The target is a GCN5 family acetyltransferase from Enterobacteriaceae.

Target sequence: MSVVSNRGGRSLGAARTFVVCKRDTKQVVGFYSLATGSVNHVEAMGSLRRNMPDPIPVIILARLAVDVSYRGQGLGADLLHDAVLRCYRVAENIGVRAIMVHALTEEAKNFYLHHGFKASQTQERTLFLKLPQ

Starting antibody Fv, numbered sequentially along each chain: VH: QVQLVQSGAEVKKPGSSVKVSCKASGGSFFAYAFSWVRQAPGQGLEYLGYILPLLGFTNYNEKFKGRVTITADKSTSTAYMELSSLRSEDTAVYYCARDTNGNSQRRGSLAVWGQGTMVTVSS VL: DVVMTQSPLSLPVTLGQPASISCRSSQSLYSRLYHNRLNWFQQRPGQSPRRLIYKGSNRDSGVPDRFSGSGSGTDFTLKISRVEAEDVGVYYCMQNLQPPLTFGQGTKLEIK

Predicted starting complex, target first:
Amino acid sequence: MSVVSNRGGRSLGAARTFVVCKRDTKQVVGFYSLATGSVNHVEAMGSLRRNMPDPIPVIILARLAVDVSYRGQGLGADLLHDAVLRCYRVAENIGVRAIMVHALTEEAKNFYLHHGFKASQTQERTLFLKLPQ
Amino acid sequence: QVQLVQSGAEVKKPGSSVKVSCKASGGSFFAYAFSWVRQAPGQGLEYLGYILPLLGFTNYNEKFKGRVTITADKSTSTAYMELSSLRSEDTAVYYCARDTNGNSQRRGSLAVWGQGTMVTVSS
Amino acid sequence: DVVMTQSPLSLPVTLGQPASISCRSSQSLYSRLYHNRLNWFQQRPGQSPRRLIYKGSNRDSGVPDRFSGSGSGTDFTLKISRVEAEDVGVYYCMQNLQPPLTFGQGTKLEIK
Repeated sequence: MSVVSNRGGRSLGAARTFVVCKRDTKQVVGFYSLATGSVNHVEAMGSLRRNMPDPIPVIILARLAVDVSYRGQGLGADLLHDAVLRCYRVAENIGVRAIMVHALTEEAKNFYLHHGFKASQTQERTLFLKLPQ
Repeated sequence: QVQLVQSGAEVKKPGSSVKVSCKASGGSFFAYAFSWVRQAPGQGLEYLGYILPLLGFTNYNEKFKGRVTITADKSTSTAYMELSSLRSEDTAVYYCARDTNGNSQRRGSLAVWGQGTMVTVSS
Repeated sequence: DVVMTQSPLSLPVTLGQPASISCRSSQSLYSRLYHNRLNWFQQRPGQSPRRLIYKGSNRDSGVPDRFSGSGSGTDFTLKISRVEAEDVGVYYCMQNLQPPLTFGQGTKLEIK
């Protein structure tokens, strides 16, 4: 599996998209997007806000999606792991404290919970993964 | 040059537990899945499970359901495997193994192996 | 679980002669995204296993070119073009497509 930046797309915004293509083609079969953001202490879970500035600098995992014909092969989990690794490397050099994701469905929420994300106590489908300092 | 160094041999009684450590050196700890594999004397290789330290996610071979626990300590770059309710058939060499590139995935291919830890279960 | 079956289980070989080890899986190990998720390992007497081949045919760094992997889907082969004394040991195939990871029974290569 090879994940590459889609820097050729029209984007003047804050998000970067990373894609997986079918081998030797440009057919996208999965992707995720990362953006910068922040979270107020009121919106953060207790363990996330301890010893942190207000607002808390985060990386937003804006989208994570897999083509329906490629579902059931674990590609979503592989993309999540790639995204988290990339965020970890960013955090080594920039003062971001967590990854934040908004789950559009309960199924998506359960996917993130299964992979170690923790739910917000104030926003039903917002989840966080704490990054090291 | 990644090395995996495991804890020393252990002799245990049936019904007790053993915890084997696997310390990684010479590379990033968090980016790689750590897998545990065992080999009974004169027998083949048997997979126990893995951990993704970056996520804290674990997956276990159902054959060992409820008896195996795999953990990681970020501060010491060490993975652990604990096997409880030991039986004589758990006598084996226990190996840790991991991949060598930064594209770690749930589908580890076990590029680098520790030296193995002999666990003997006898009365 | 994916069952991995090796053949032969015992392989006596004359020095300098070729050797061939077969591995068959109970289901296809090929995926359009992940390719052939089949690995070969060598375990010399008294040592830890060592990966030789990954993704069916890719040789690891430092593995002599006399070792080659071939096959796809359910049928895979490890070949040694000219067996050397240092090749004595047990060889395992392993699938890493679907957890739990599973190994073949092993093939013991000996010099006769």

All structures and binding effects described here are predictions, not measurements.

## Light-chain S31

Is S to Y at light-chain position 31 predicted to weaken binding, with the starting design as the reference?

Result: Yes, the predicted binding is weaker. The serine only grazes target Q73, and the tyrosine mutant cannot be placed reliably on the target. The ring may be too bulky here, though no dependable contacts confirm this. Serine stays.

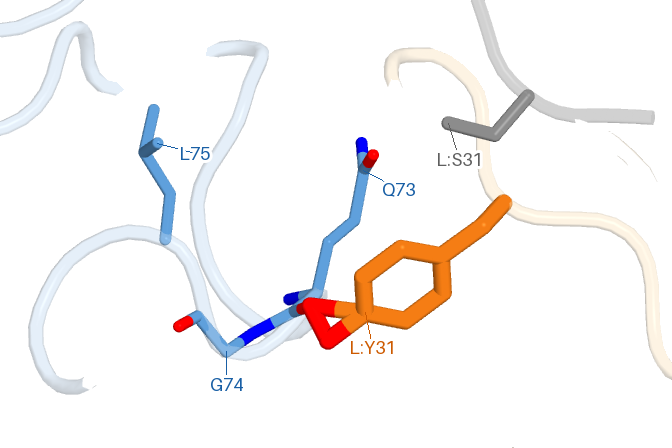
S to Y at light-chain position 31, with the old side chain gray, the new one orange, and target Q73, G74 and L75 blue. In every panel, a dashed line is a polar contact in that particular model; a bond that most other predictions lack is treated as absent in the text.

## Heavy-chain F30

How is a mutant with F to I at heavy-chain position 30 predicted to bind?

Result: It is predicted to bind more tightly, and becomes the reference. Phenylalanine rests against target Y88, whereas isoleucine meets both L85 and Y88, suggesting that a branched aliphatic group fits this helix better.

Elsewhere, heavy-chain L54 reaches target H81, and hydrogen bonds form from heavy-chain K74 to target Y88 and from light-chain R32 to the target S69 backbone. R32 also escapes the like charge of target K22. Heavy-chain R106 loses contact with target A77, as does light-chain L33 with target V29.

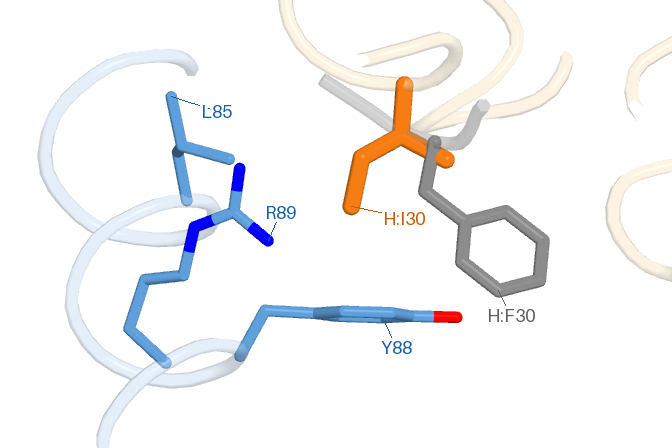
F to I at heavy-chain position 30, beside target L85, Y88 and R89.

## Light-chain H35

Briefly, what does H to K at light-chain position 35 do to predicted binding?

Result: It impairs predicted binding, so histidine stays. In the reference, histidine just brushes target R23, while lysine finds no lasting partner. A positive charge may be unwelcome near that arginine, but so faint a contact explains little.

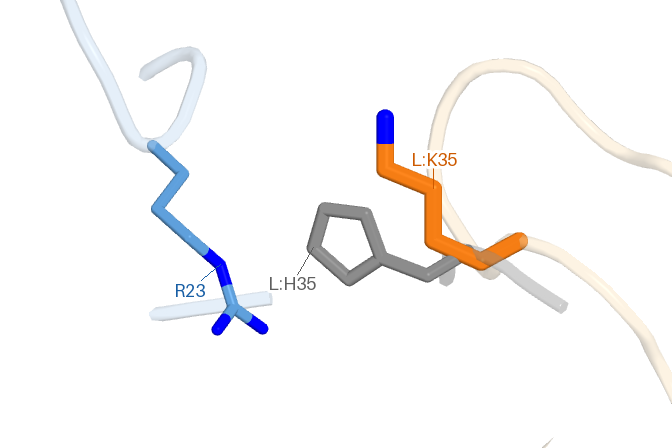
H to K at light-chain position 35, near target R23.

## Heavy-chain F57

Would F to V at heavy-chain position 57 likely compromise the binder's hold?

Result: Unlikely; the hold is predicted to tighten, and V57 joins heavy-chain I30 in the reference. Contact shifts from target H114 to H115. The smaller hydrophobic side chain may settle more easily here, although trading one histidine for another does not itself explain the gain.

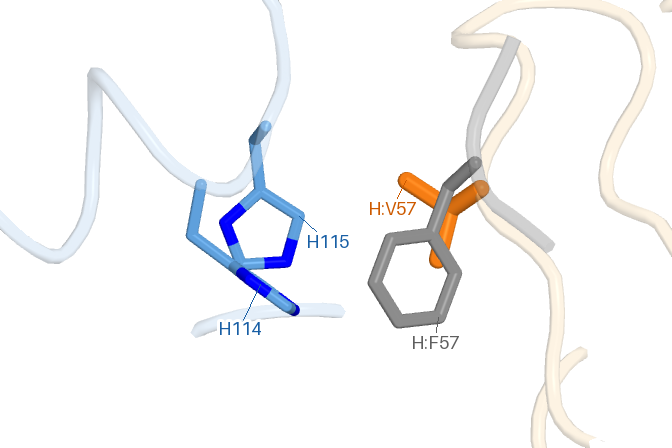
F to V at heavy-chain position 57, with target H114 and H115.

## Heavy-chain L54

Is a mutant with L to F at heavy-chain position 54 predicted to bind less well than the reference?

Result: Yes, it is expected to bind much more weakly, and leucine stays. Both residues lie against target H81, V84, L85 and Y88, and phenylalanine adds a hydrogen bond from its backbone to Y88.

The cost may lie elsewhere. Heavy-chain I30 loses target L85, light-chain S31 and R32 lose their hydrogen bonds to target Q73 and S69, and R32 comes up against the positive target K22. Although light-chain Y34 gains packing with target D78, the larger ring seems to unsettle the wider fit.

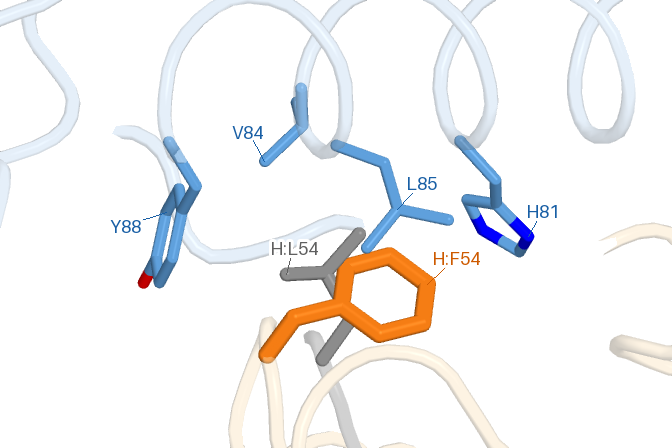
L to F at heavy-chain position 54, among target H81, V84, L85 and Y88.

## Heavy-chain L55 and light-chain H35

How does a mutant with L to V at heavy-chain position 55 and H to A at light-chain position 35 compare with the reference?

Result: Its computed binding is far weaker, and neither substitution is kept. Leucine spans target H81, V84 and H115, but the shorter valine reaches only V84. Heavy-chain I30 also loses target L85. Alanine, like histidine, merely grazes target R23. Lost heavy-chain packing is a plausible cause, but the two substitutions are not tested separately.

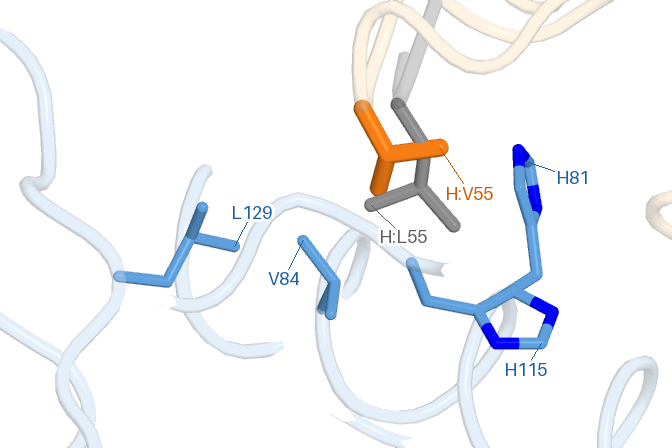
L to V at heavy-chain position 55, with target H81, V84, H115 and L129.

## Arginine at heavy-chain 54

In brief, how does L to R at heavy-chain position 54 affect modelled binding?

Result: It severely impairs predicted binding, and the reference stands. Leucine nestles among target H81, V84, L85 and Y88, whereas the arginine mutant has no reliable bound arrangement. This largely nonpolar patch probably cannot repay the cost of stripping water from a charged group.

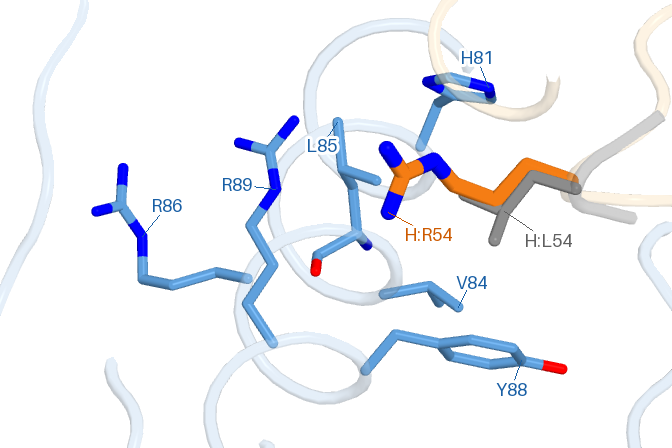
L to R at heavy-chain position 54, overlaid on the reference pose near target H81, V84, L85 and Y88.

## Heavy-chain R107 and light-chain R32

Would R to K at heavy-chain position 107, together with R to G at light-chain position 32, likely loosen the binder's hold?

Result: Unlikely; the modelled hold stays about the same, and the reference is unchanged. R107 hydrogen-bonds to the target Q73 backbone, while lysine only skims target D78. R32 bonds to the target S69 backbone and leans on Y70, while glycine scarcely reaches Q73. These arginine contacts appear dispensable, unless the substitutions offset each other.

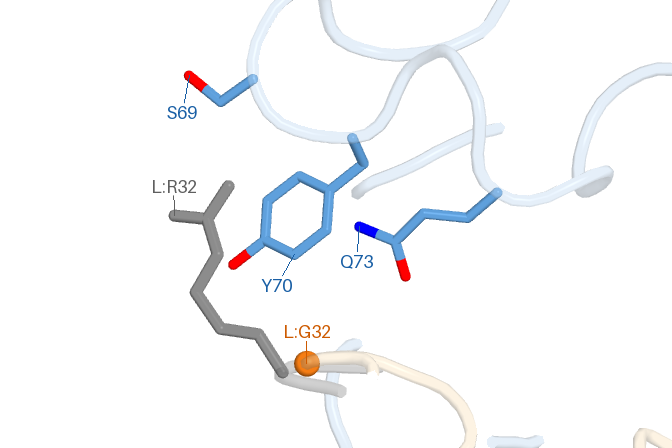
R to G at light-chain position 32, beside target S69, Y70 and Q73.

## Heavy-chain A31

Is A to F at heavy-chain position 31 expected to weaken binding?

Result: Yes, the predicted binding is far weaker, so alanine stays. Its methyl group sits against target L85, and with phenylalanine the complex cannot be modelled confidently. There is probably too little room for a ring, even a hydrophobic one.

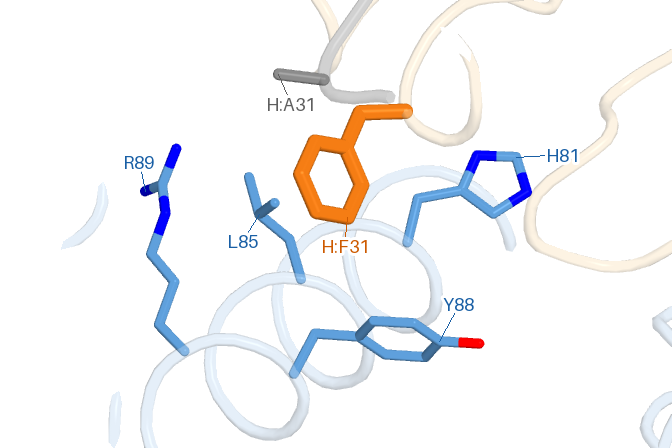
A to F at heavy-chain position 31, with target H81, L85, Y88 and R89.

## Heavy-chain L54 and S104

How does computed binding compare after L to H at position 54 and S to R at position 104, both in the heavy chain?

Result: It is predicted to be much weaker, and neither substitution is kept. In the reference, L54 covers the patch around target V84 and L85, and S104 lightly touches target D78. The mutant's placement is uncertain. A polar histidine may suit the patch poorly, but the bulky arginine could also contribute.

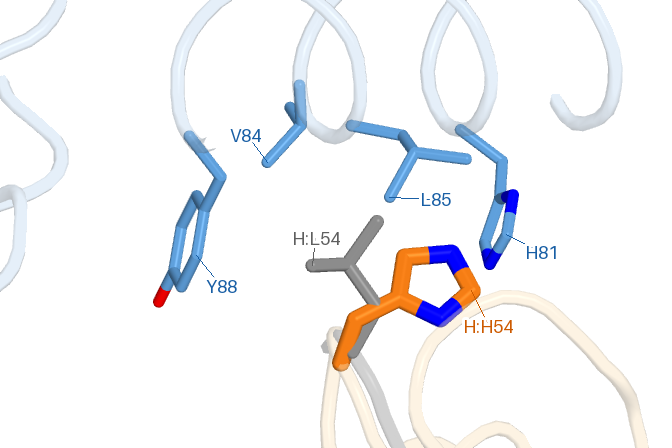
L to H at heavy-chain position 54, overlaid on the reference pose with target H81, V84, L85 and Y88.

## Heavy-chain I30 and L54

Briefly, what do I to T at heavy-chain position 30 and L to K at heavy-chain position 54 do to modelled binding?

Result: Together they greatly impair predicted binding, and the reference stands. Both original side chains press against target L85 and Y88, while the mutant yields no trustworthy pose. Making both more polar probably spoils this shared hydrophobic contact, though the share of each is unknown.

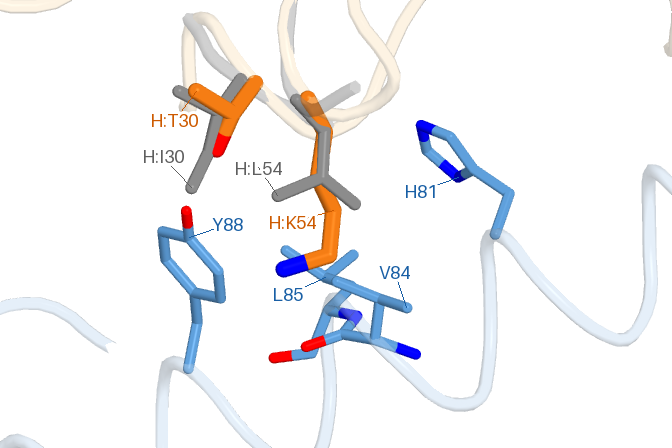
I to T at heavy-chain position 30 and L to K at 54, overlaid on the reference pose with target H81, V84, L85 and Y88.

## Light-chain R32

Would R to L at light-chain position 32 likely compromise the hold on the target?

Result: Unlikely; the predicted hold is much the same, and arginine stays. Leucine keeps the contact with target Y70, but its side chain cannot hydrogen-bond to the target S69 backbone. As with glycine, that bond seems to matter little.

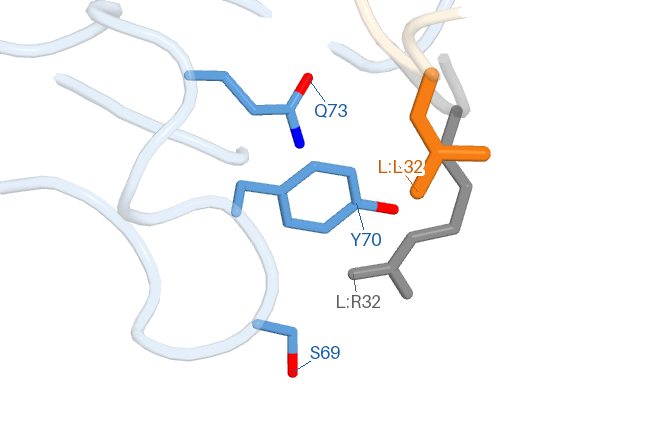
R to L at light-chain position 32, near target S69, Y70 and Q73.

## Aspartate at heavy-chain 54

Is L to D at heavy-chain position 54 expected to reduce binding?

Result: Yes, the computed binding is far poorer, and leucine remains. Its packing against target H81, V84, L85 and Y88 gives way to an uncertain pose. Since arginine also fares badly, the patch appears to disfavor charge of either sign, while phenylalanine suggests that shape matters too.

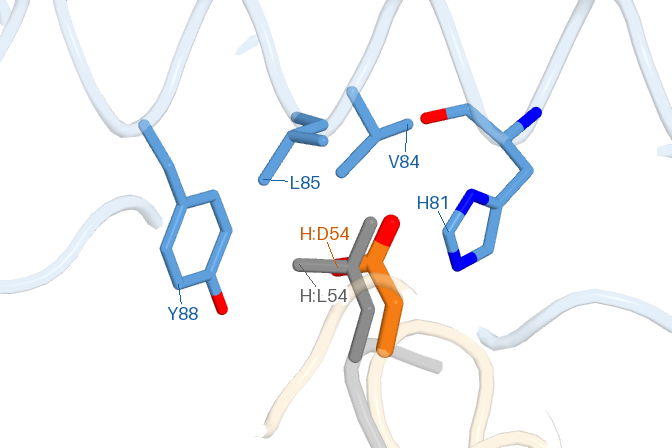
L to D at heavy-chain position 54, overlaid on the reference pose beside target H81, V84, L85 and Y88.

## Heavy-chain Q105 and light-chain R32

How is a mutant with Q to Y at heavy-chain position 105 and R to E at light-chain position 32 expected to bind relative to the reference?

Result: It is predicted to bind more tightly, and both substitutions enter the reference. Glutamine contacts target H81, while the broader tyrosine covers A77 as well. Glutamate trades arginine's contacts with target S69 and Y70 for a salt bridge to K22 and a hydrogen bond to Y70.

New hydrogen bonds link the heavy-chain A31 backbone to target H81, heavy-chain N103 to the target M1 backbone, and heavy-chain S104 to target D78. Meanwhile, heavy-chain I30 loses target L85, and heavy-chain L54 and L55 lose target H81. Either substitution, or both, could account for the gain.

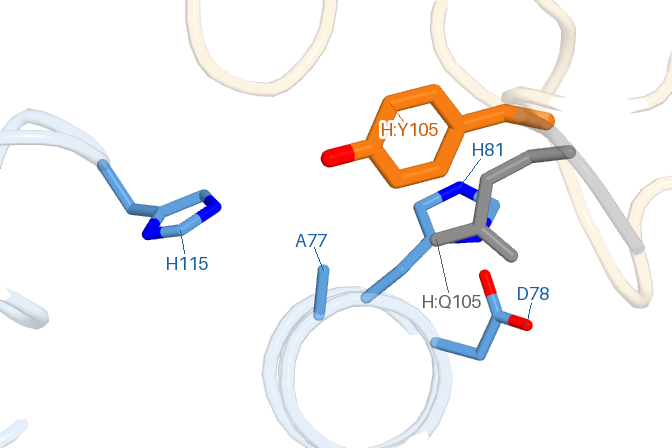
Q to Y at heavy-chain position 105, with target A77, D78, H81 and H115.

## Light-chain E32

In short, what does E to K at light-chain position 32 do to computed binding?

Result: It has no appreciable predicted effect, and glutamate stays. Lysine gives up the salt bridge to target K22 and only brushes Y70, while light-chain L33 loses a backbone hydrogen bond with target M1. Tolerance of this charge reversal suggests that the preceding gain owes more to heavy-chain Y105 than to the salt bridge, although Y105 is never tested alone.

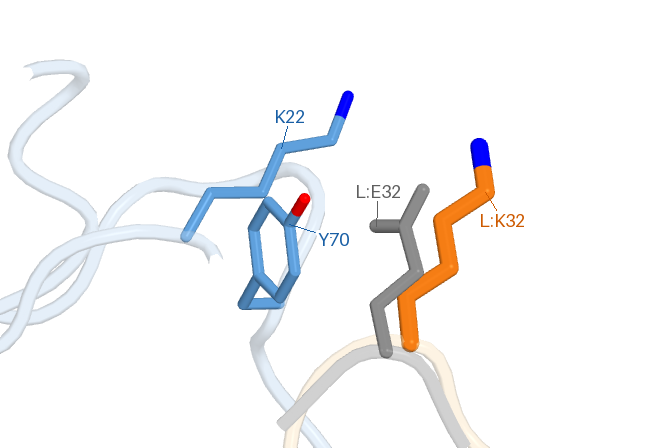
E to K at light-chain position 32, beside target K22 and Y70.

## What the predictions favor

The best design overall carries heavy-chain I30, V57 and Y105 with light-chain E32, and is predicted to bind far better than the start, with a confidently modelled interface.

Final sequence: VH: QVQLVQSGAEVKKPGSSVKVSCKASGGSFIAYAFSWVRQAPGQGLEYLGYILPLLGVTNYNEKFKGRVTITADKSTSTAYMELSSLRSEDTAVYYCARDTNGNSYRRGSLAVWGQGTMVTVSS VL: DVVMTQSPLSLPVTLGQPASISCRSSQSLYSELYHNRLNWFQQRPGQSPRRLIYKGSNRDSGVPDRFSGSGSGTDFTLKISRVEAEDVGVYYCMQNLQPPLTFGQGTKLEIK

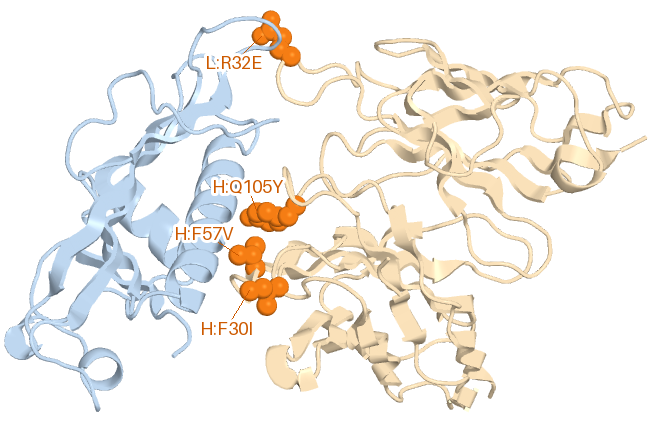
The final complex, with the target pale blue, the binder pale orange and side chains that differ from the start as orange spheres.

Above all, the predictions favor well-fitted hydrophobic side chains against the target helix bearing H81, V84, L85 and Y88. On the heavy chain, that means leucine at 54, isoleucine at 30, a small alanine at 31 and probably leucine at 55. Valine at 57 suits target H115, and tyrosine at 105 appears to suit target A77 and H81.

Polar contacts adjoin this core in the model: heavy-chain S104 and R107 and light-chain Y34 engage target D78, though their individual importance is not established. On the light chain, serine is preferred to tyrosine at 31 and histidine to lysine at 35, while position 32 accepts either charge or none.

The predictions argue most strongly against charge or an aromatic ring at heavy-chain 54 and bulk at heavy-chain 31. Shortening heavy-chain 55 is probably also best avoided.